# Fitting a helical minibinder to a cold-shock domain

How does a helix get a grip on an open β-sheet? Our target is a bacterial protein containing a cold-shock domain (CSD), and its strands present aromatic rings bordered by lysines and an arginine. A binder has to reckon with flat, greasy surfaces and flexible positive charges side by side.

Here is the target: MPTGTVKFFNTEKGYGFIANEDGSGDNFVHITALERAGMTTLNKDQRVSYDLETDQRGKTAAVNVQPA

And here is our starting minibinder, 87 residues long: NQQQEEEDQEEARLIIAFVARQIAILEGIHVDDARYRRLKRRLIAKKGAVRRYQRLPRLDVPAIAGDLDEMFDLFLGIYETLFRLSQ

Structure prediction before any mutation:
């Protein structure tokens, strides 16, 4: 299960970016990905685990984000 | 302070690069949905500004903050529309 650290999260707009722990890149995260864990926001440098979801266009987002 | 200014630069650069990639992807995607088409057209219209920001060695983040907010709002609208259509 991928893990990474939050680069930033804009609580007002409900999005942010997570840097993969292995340095492979950054992933868009939408606030709806936090719902299962009961989180309403993320903090800069917070360590999280997540799934990477790729759609038909090859676009990847972090989903099912959990505290790590 | 200098650390905060560098964090703002990094954040703005990440948003700009992300939007540039989304514009490139969306130019190759056709969806028969009126909201999708309207939002896509508005976001693609930002292509010139995105290219200009990518060429600048340093961003005036306060001056462009509203433009970045609008760009990302357009992307979020498209993202949510495509998500709804995939249900």
């Amino acid at each position: 299960m991928p893990t990474g650290t939050v680069k930033f999260f804009n609580t007002e707009k409900g999005y942010g970016f997570i840097a993969n722990e292995d340095g492979s890149g950054d992933n868009f995260v939408h606030i709806t990905a936090l719902e299962r864990a009961g989180m309403t926001t993320l903090n800069k440098d917070q360590r999280v685990s997540y799934d990477l979801e790729t759609d038909q266009r090859g676009k990847t987002a972090a989903v099912n984000v959990q505290p790590a | 302070n200098q650390q905060q200014e560098e964090e703002d630069q990094e954040e703005a650069r990440l948003i700009i690069a992300f939007v540039a990639r989304q514009i490139a992807i969306l130019e190759g995607i056709h969806v028969d949905d009126a909201r999708y088409r309207r939002l896509k057209r508005r976001l693609i219209a930002k292509k010139g500004a995105v290219r200009r920001y990518q060429r600048l060695p340093r961003l005036d983040v306060p001056a462009i903050a509203g433009d970045l907010d609008e760009m990302f709002d357009l992307f979020l609208g498209i993202y949510e529309t495509l998500f709804r259509l995939s249900q």

Every structure and binding outcome that follows is a computational estimate, and nothing has been measured.

In the starting model, binder helices 1 and 3 lie across the sheet. The binder's L14, F18, F72, F75, L76 and Y79 meet the aromatic patch formed by target F8, Y15, F17 and F28. Around the edge, binder E10 and D73 pair with target K7 and K13, respectively. We compare each step with the parent sequence, meaning the best design so far. Substitutions are always in the binder.

## Step 1: F18S/Q22W

The predicted effect of F18S/Q22W on affinity is severely detrimental. In helix 1, F18 rests against target F17 and F28, while Q22 has no steady partner. The variant cannot be placed reliably on the target. Serine probably leaves those rings uncovered, but the bulky tryptophan could also be responsible.

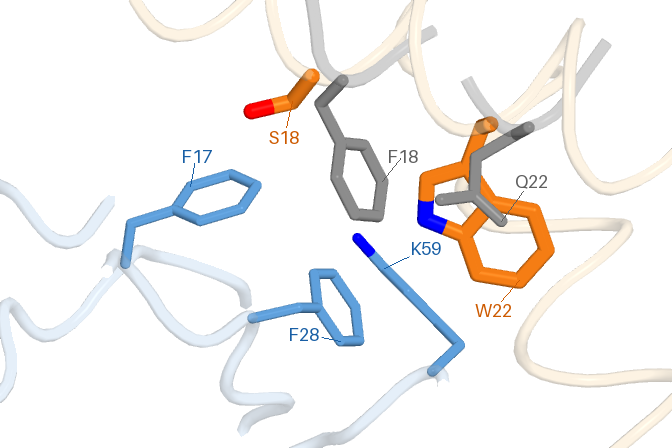
F18S/Q22W is shown with the old side chains in gray, the new ones in orange, and target F17, F28 and K59 in blue. These views use one predicted model apiece and draw its polar contacts as dashes; the description keeps to bonds found in a majority of the models.

## Step 2: L14W

When we assess the L14W variant, it is predicted to bind far less strongly than the parent sequence. Leucine sits among target K7, F8 and F17, and with tryptophan no convincing complex emerges. The double ring may simply be too large for this spot on helix 1.

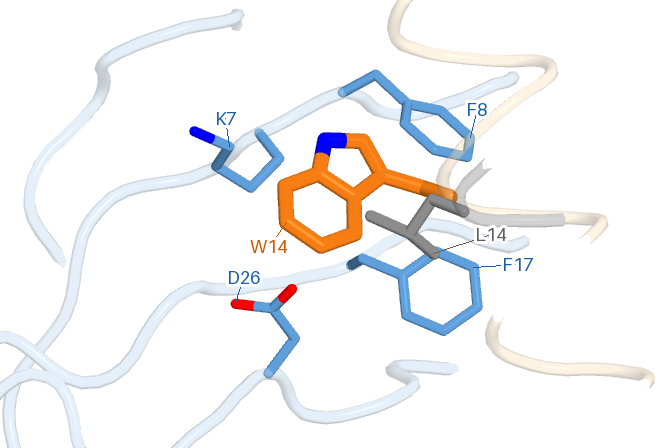
L14W is shown beside target K7, F8, F17 and D26.

## Step 3: Y79M

Honestly, the Y79M mutant looks like a step backward in the prediction. This helix 3 tyrosine lies against target F28 and H30, whereas methionine meets target R57 instead. Binder F72 also loses target F17, and binder L76 loses target Y15 and F28. Helix 1 picks up contacts with target K44, Y15 and R57, but these apparently cannot make up for the looser aromatic packing.

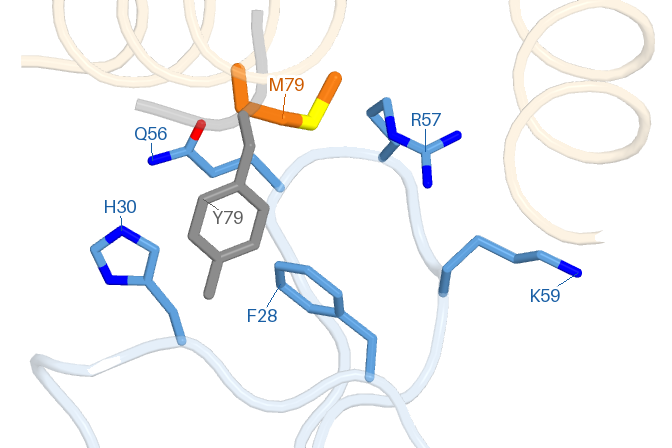
Y79M appears with target F28, H30 and R57.

## Step 4: D69I

What D69I does, basically, is reduce predicted binding drastically. D69, on helix 3, leans against target K13, and the variant has no dependable binding position. A plausible reading is that an acid suits the neighborhood of this lysine, while a branched hydrocarbon offers its charge nothing.

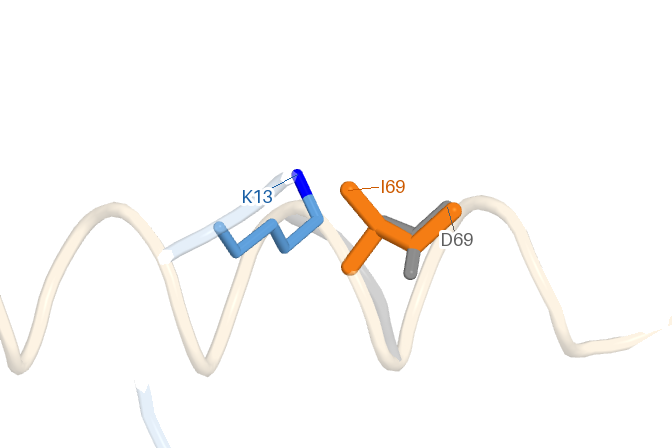
D69I is laid onto the earlier design's pose near target K13.

## Step 5: E7Y/F75L

Computed affinity following E7Y/F75L turns out much lower. E7 on helix 1 only grazes target K44, while F75 on helix 3 presses against target F28. With both changed, the binder's placement becomes uncertain. We might suspect the lost ring at 75, but we cannot separate the two substitutions.

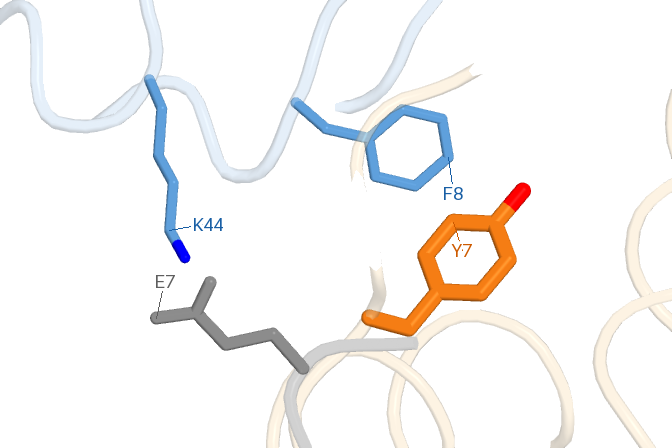
E7Y is shown near target F8 and K44.

## Step 6: F18W

The expected effect of F18W on affinity is detrimental. Tryptophan still reaches target F17 and F28, just as phenylalanine does, but binder Y79 loses touch with target H30. Perhaps making room for a larger ring on helix 1 disturbs the seating of helix 3.

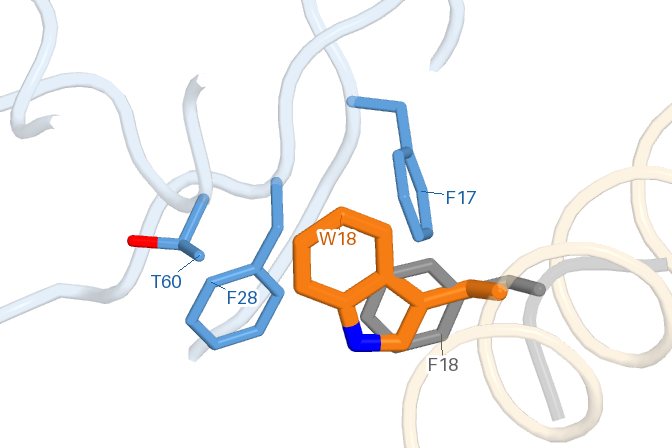
F18W appears with target F17, F28 and T60.

## Step 7: L76G

The L76G variant, as modelled, binds far less strongly than the parent sequence. Leucine spans target Y15 and F28, and without it we get no trustworthy arrangement of the two proteins. Glycine removes the side chain and tends to destabilize helices, so both the packing and helix 3 itself may suffer.

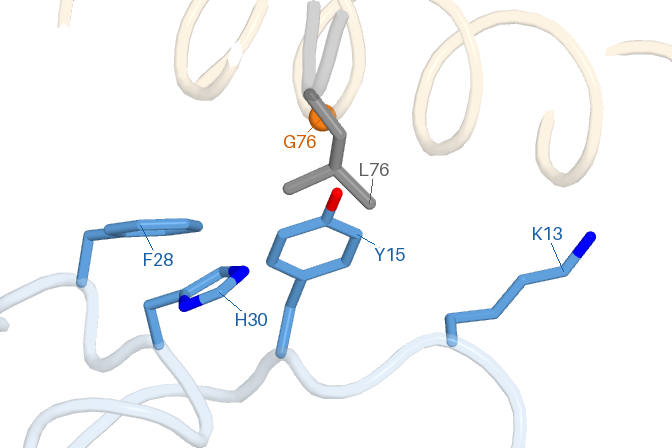
L76G is shown with target K13, Y15, F28 and H30.

## Step 8: F75Y

Honestly, the F75Y mutant looks like an improvement in predicted binding. Tyrosine keeps the contact that phenylalanine makes with target F28. Elsewhere, binder V31 and L82 now rest against target R57, and binder Y79 reaches target K59. Adding a hydroxyl while keeping the ring seems to settle the binder against this target loop. We carry F75Y forward in the new parent sequence.

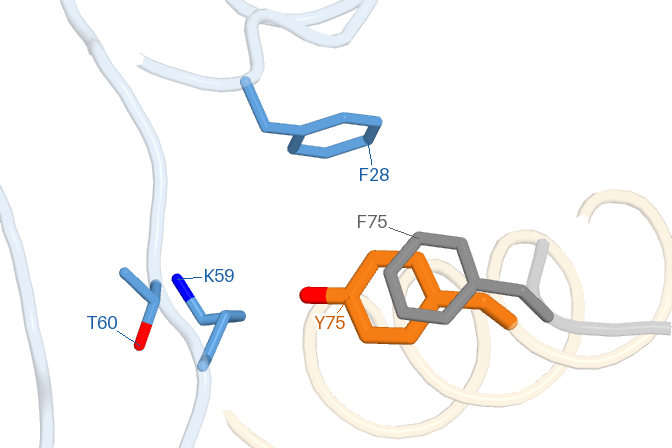
F75Y is shown beside target F28, K59 and T60.

## Step 9: I25R/E80N

Basically, I25R/E80N is expected to reduce binding. I25 on helix 1 skims target G58 and T60, and arginine makes similarly faint contact with target R57, G58 and K59. On helix 3, asparagine keeps E80's hydrogen bond to target H30 but loses the packing against it. Binder I15 does gain a contact with target F8.

Both substitutions make the binder more positive opposite a basic surface, which could explain the result, though neither is tested alone.

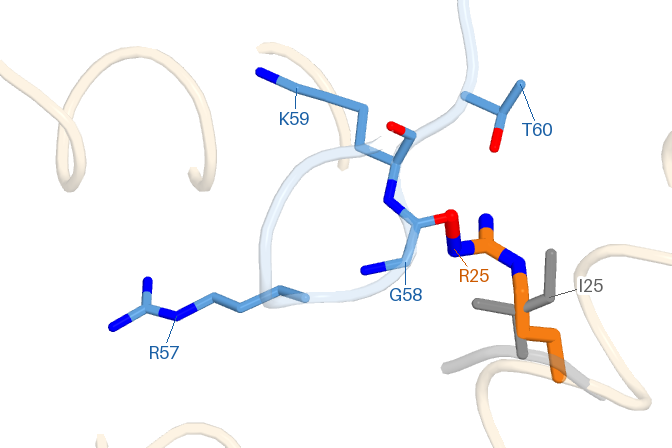
I25R appears with target R57, G58, K59 and T60.

## Step 10: D73W

Predicted affinity following D73W turns out lower. The aspartate on helix 3 forms a salt bridge with target K13, and tryptophan finds no lasting partner. Binder D69 takes up a bridge to that lysine, yet this replacement seems insufficient.

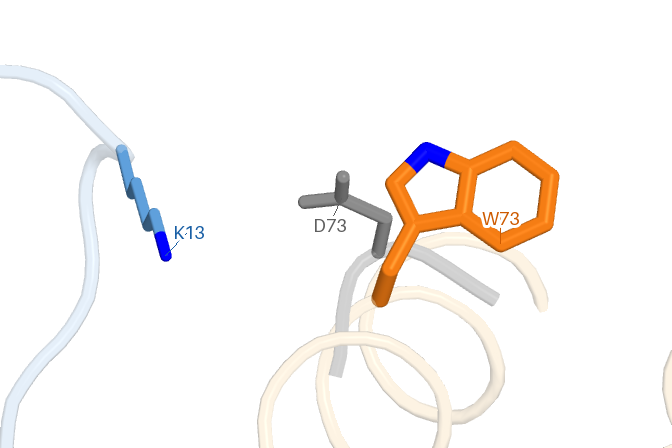
D73W is shown near target K13.

## Step 11: L85K

For L85K, no real effect on affinity is expected. Leucine, near the end of helix 3, only brushes target R57. Lysine puts a positive charge near that arginine, so you might anticipate repulsion, but flexible side chains at the rim can probably avoid each other. The parent sequence keeps its leucine.

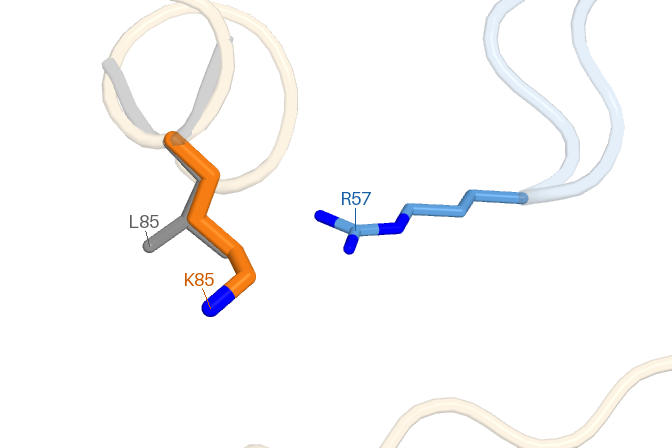
L85K appears beside target R57.

## Step 12: Y75I/L82R

Assessed against the parent sequence, the Y75I/L82R variant is predicted to bind much more weakly. On helix 3, Y75 covers target F28, and L82 lies along target R57 and K59. The variant settles into no reliable orientation. It loses a ring and brings an arginine toward two positive residues, and either change could be costly.

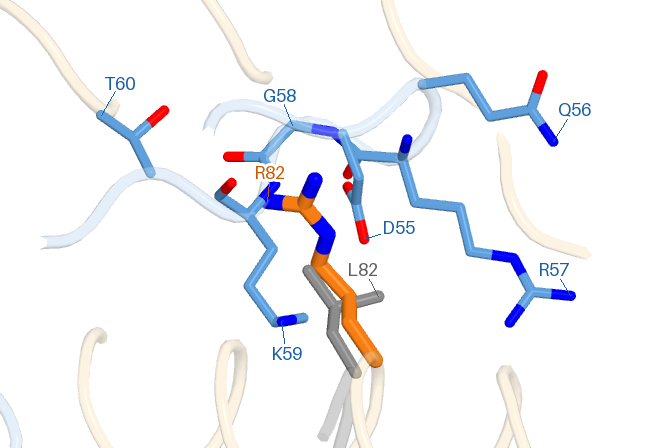
L82R is laid onto the earlier design's pose beside target residues D55 through T60.

## Step 13: L14I/F83L

Frankly, the L14I/F83L mutant looks like an improvement in the prediction. Isoleucine touches target K7, F17 and D26, as leucine does in the parent sequence. On helix 3, L83 keeps phenylalanine's contact with target T32 and adds target K59.

Helix 1 also engages more widely: I15 meets target F8, R21 hydrogen-bonds to the backbone of target D26, and Q22 rests on target T60. The reshaped side chains may let the helices sit more snugly, though we cannot credit either alone. Both substitutions join the parent sequence.

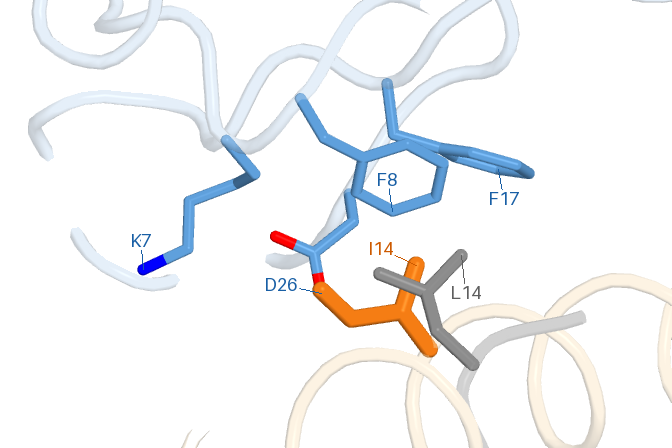
L14I is shown among target K7, F8, F17 and D26.

## Step 14: E10R

What E10R does, basically, is reduce modelled binding. Glutamate on helix 1 lies against target K7 and forms a salt bridge with it, while arginine holds no steady contact. The likely explanation is that reversing the charge throws away an attraction.

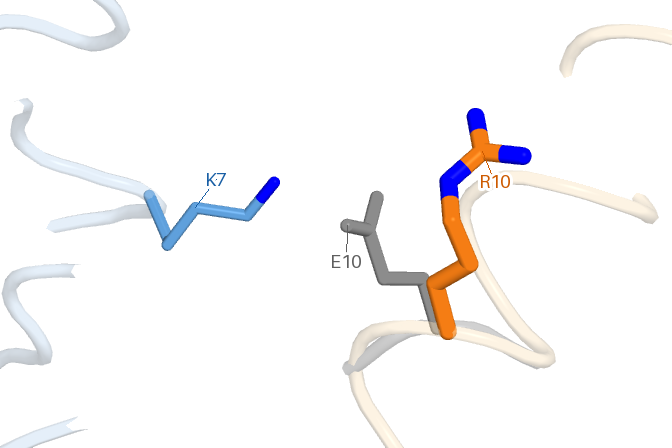
E10R appears near target K7.

## Step 15: I14F/F18Y

Computed affinity following I14F/F18Y turns out far lower. Position 14 keeps target K7 and D26 but loses target F17. Position 18 keeps target F17 but loses target F28 and T60. The contacts that binder I15, R21 and Q22 gain in step 13 disappear too. Together, these larger side chains may push helix 1 out of its close fit.

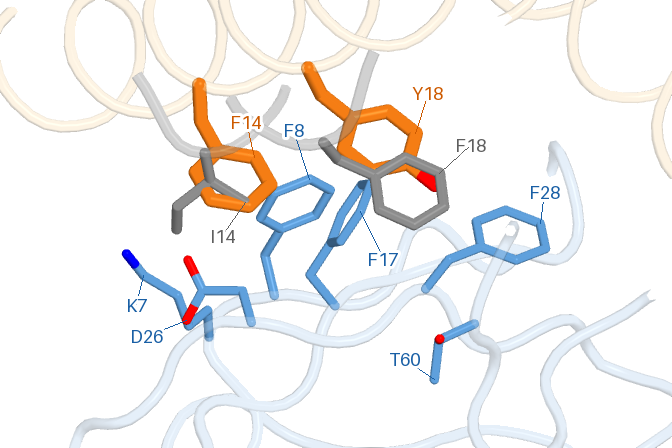
I14F/F18Y is shown with target K7, F8, F17, D26, F28 and T60.

## Step 16: I25Y

The expected effect of I25Y on affinity is essentially none. Isoleucine hardly reaches target G58 and T60, whereas tyrosine lies against target T54 and G58 and hydrogen-bonds to the backbone of target D55. Meanwhile, binder R21 loses its hydrogen bond to the backbone of target D26. The gains and the loss may cancel, and we keep I25.

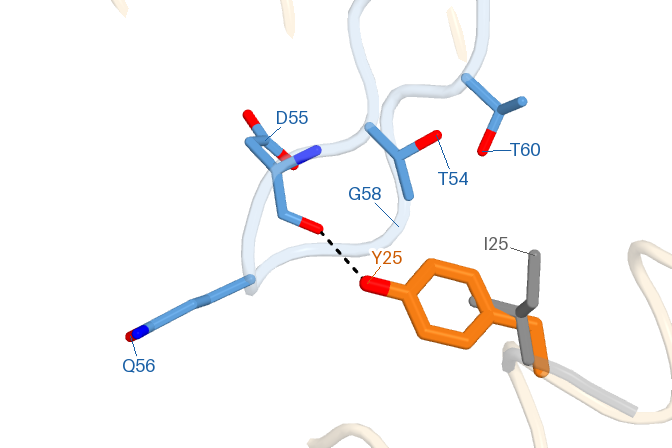
I25Y appears beside target T54, D55, G58 and T60.

## Step 17: F72M

The F72M variant is predicted to bind more strongly than the parent sequence. From helix 3, methionine touches the same target rings as phenylalanine: Y15, F17 and F28. Binder Q22 actually loses its packing and hydrogen bond with target T60, and binder Y75 loses a hydrogen bond to that residue's backbone. So the contacts do not explain the gain, although a flexible chain might fit the rings more comfortably. We carry F72M forward.

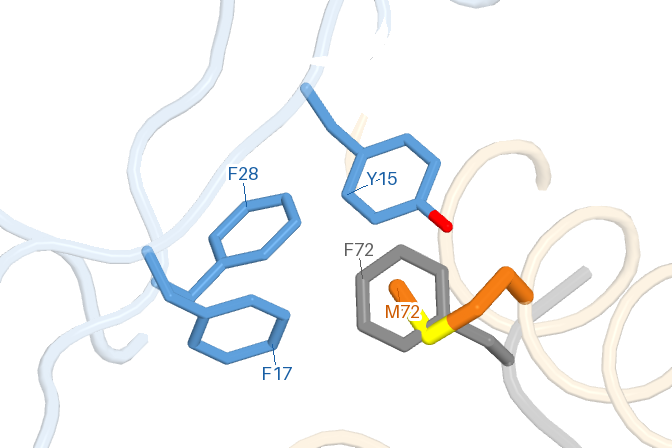
F72M is shown among target Y15, F17 and F28.

## The combined design: L14I/F72M/F75Y/F83L

The best design of the series has this sequence: NQQQEEEDQEEARIIIAFVARQIAILEGIHVDDARYRRLKRRLIAKKGAVRRYQRLPRLDVPAIAGDLDEMMDLYLGIYETLLRLSQ

It ranks far above the start in predicted binding, and its interface is modelled with confidence.

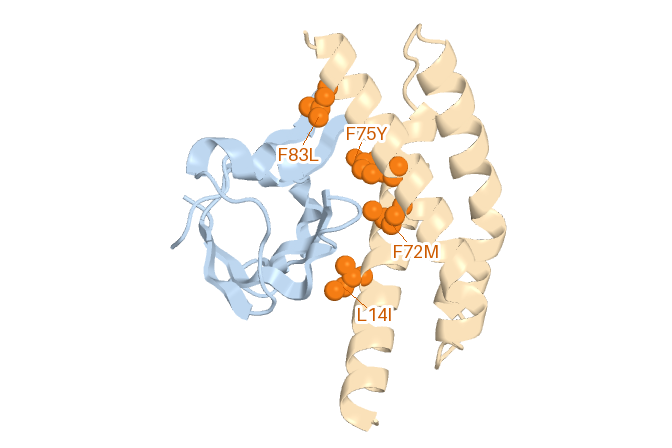
The whole final complex shows the target in pale blue and the binder in pale orange, with the L14I/F72M/F75Y/F83L side chains as orange spheres.

So what does this target want? At the center, the predictions favor a closely fitted hydrophobic face over its aromatic rings: I14 and F18 from binder helix 1, and M72, Y75, L76 and Y79 from helix 3. They prefer a medium-sized aliphatic chain at 14, phenylalanine over tryptophan at 18, methionine over phenylalanine at 72, leucine over glycine at 76, and tyrosine at 75 and 79.

Around that center, they favor acids, with binder E10 facing target K7, binder D69 and D73 near target K13 and, less certainly, binder E80 at target H30. The binder's aliphatic I29, V31, L82 and L83 line the target loop carrying R57 and K59. Binder positions 25 and 85 each tolerate a single substitution without benefit.

The predictions argue against adding bulk at 14 or 18, stripping the side chain from 76 or the ring from 79, and trading the lysine-facing acids for greasy or positive residues.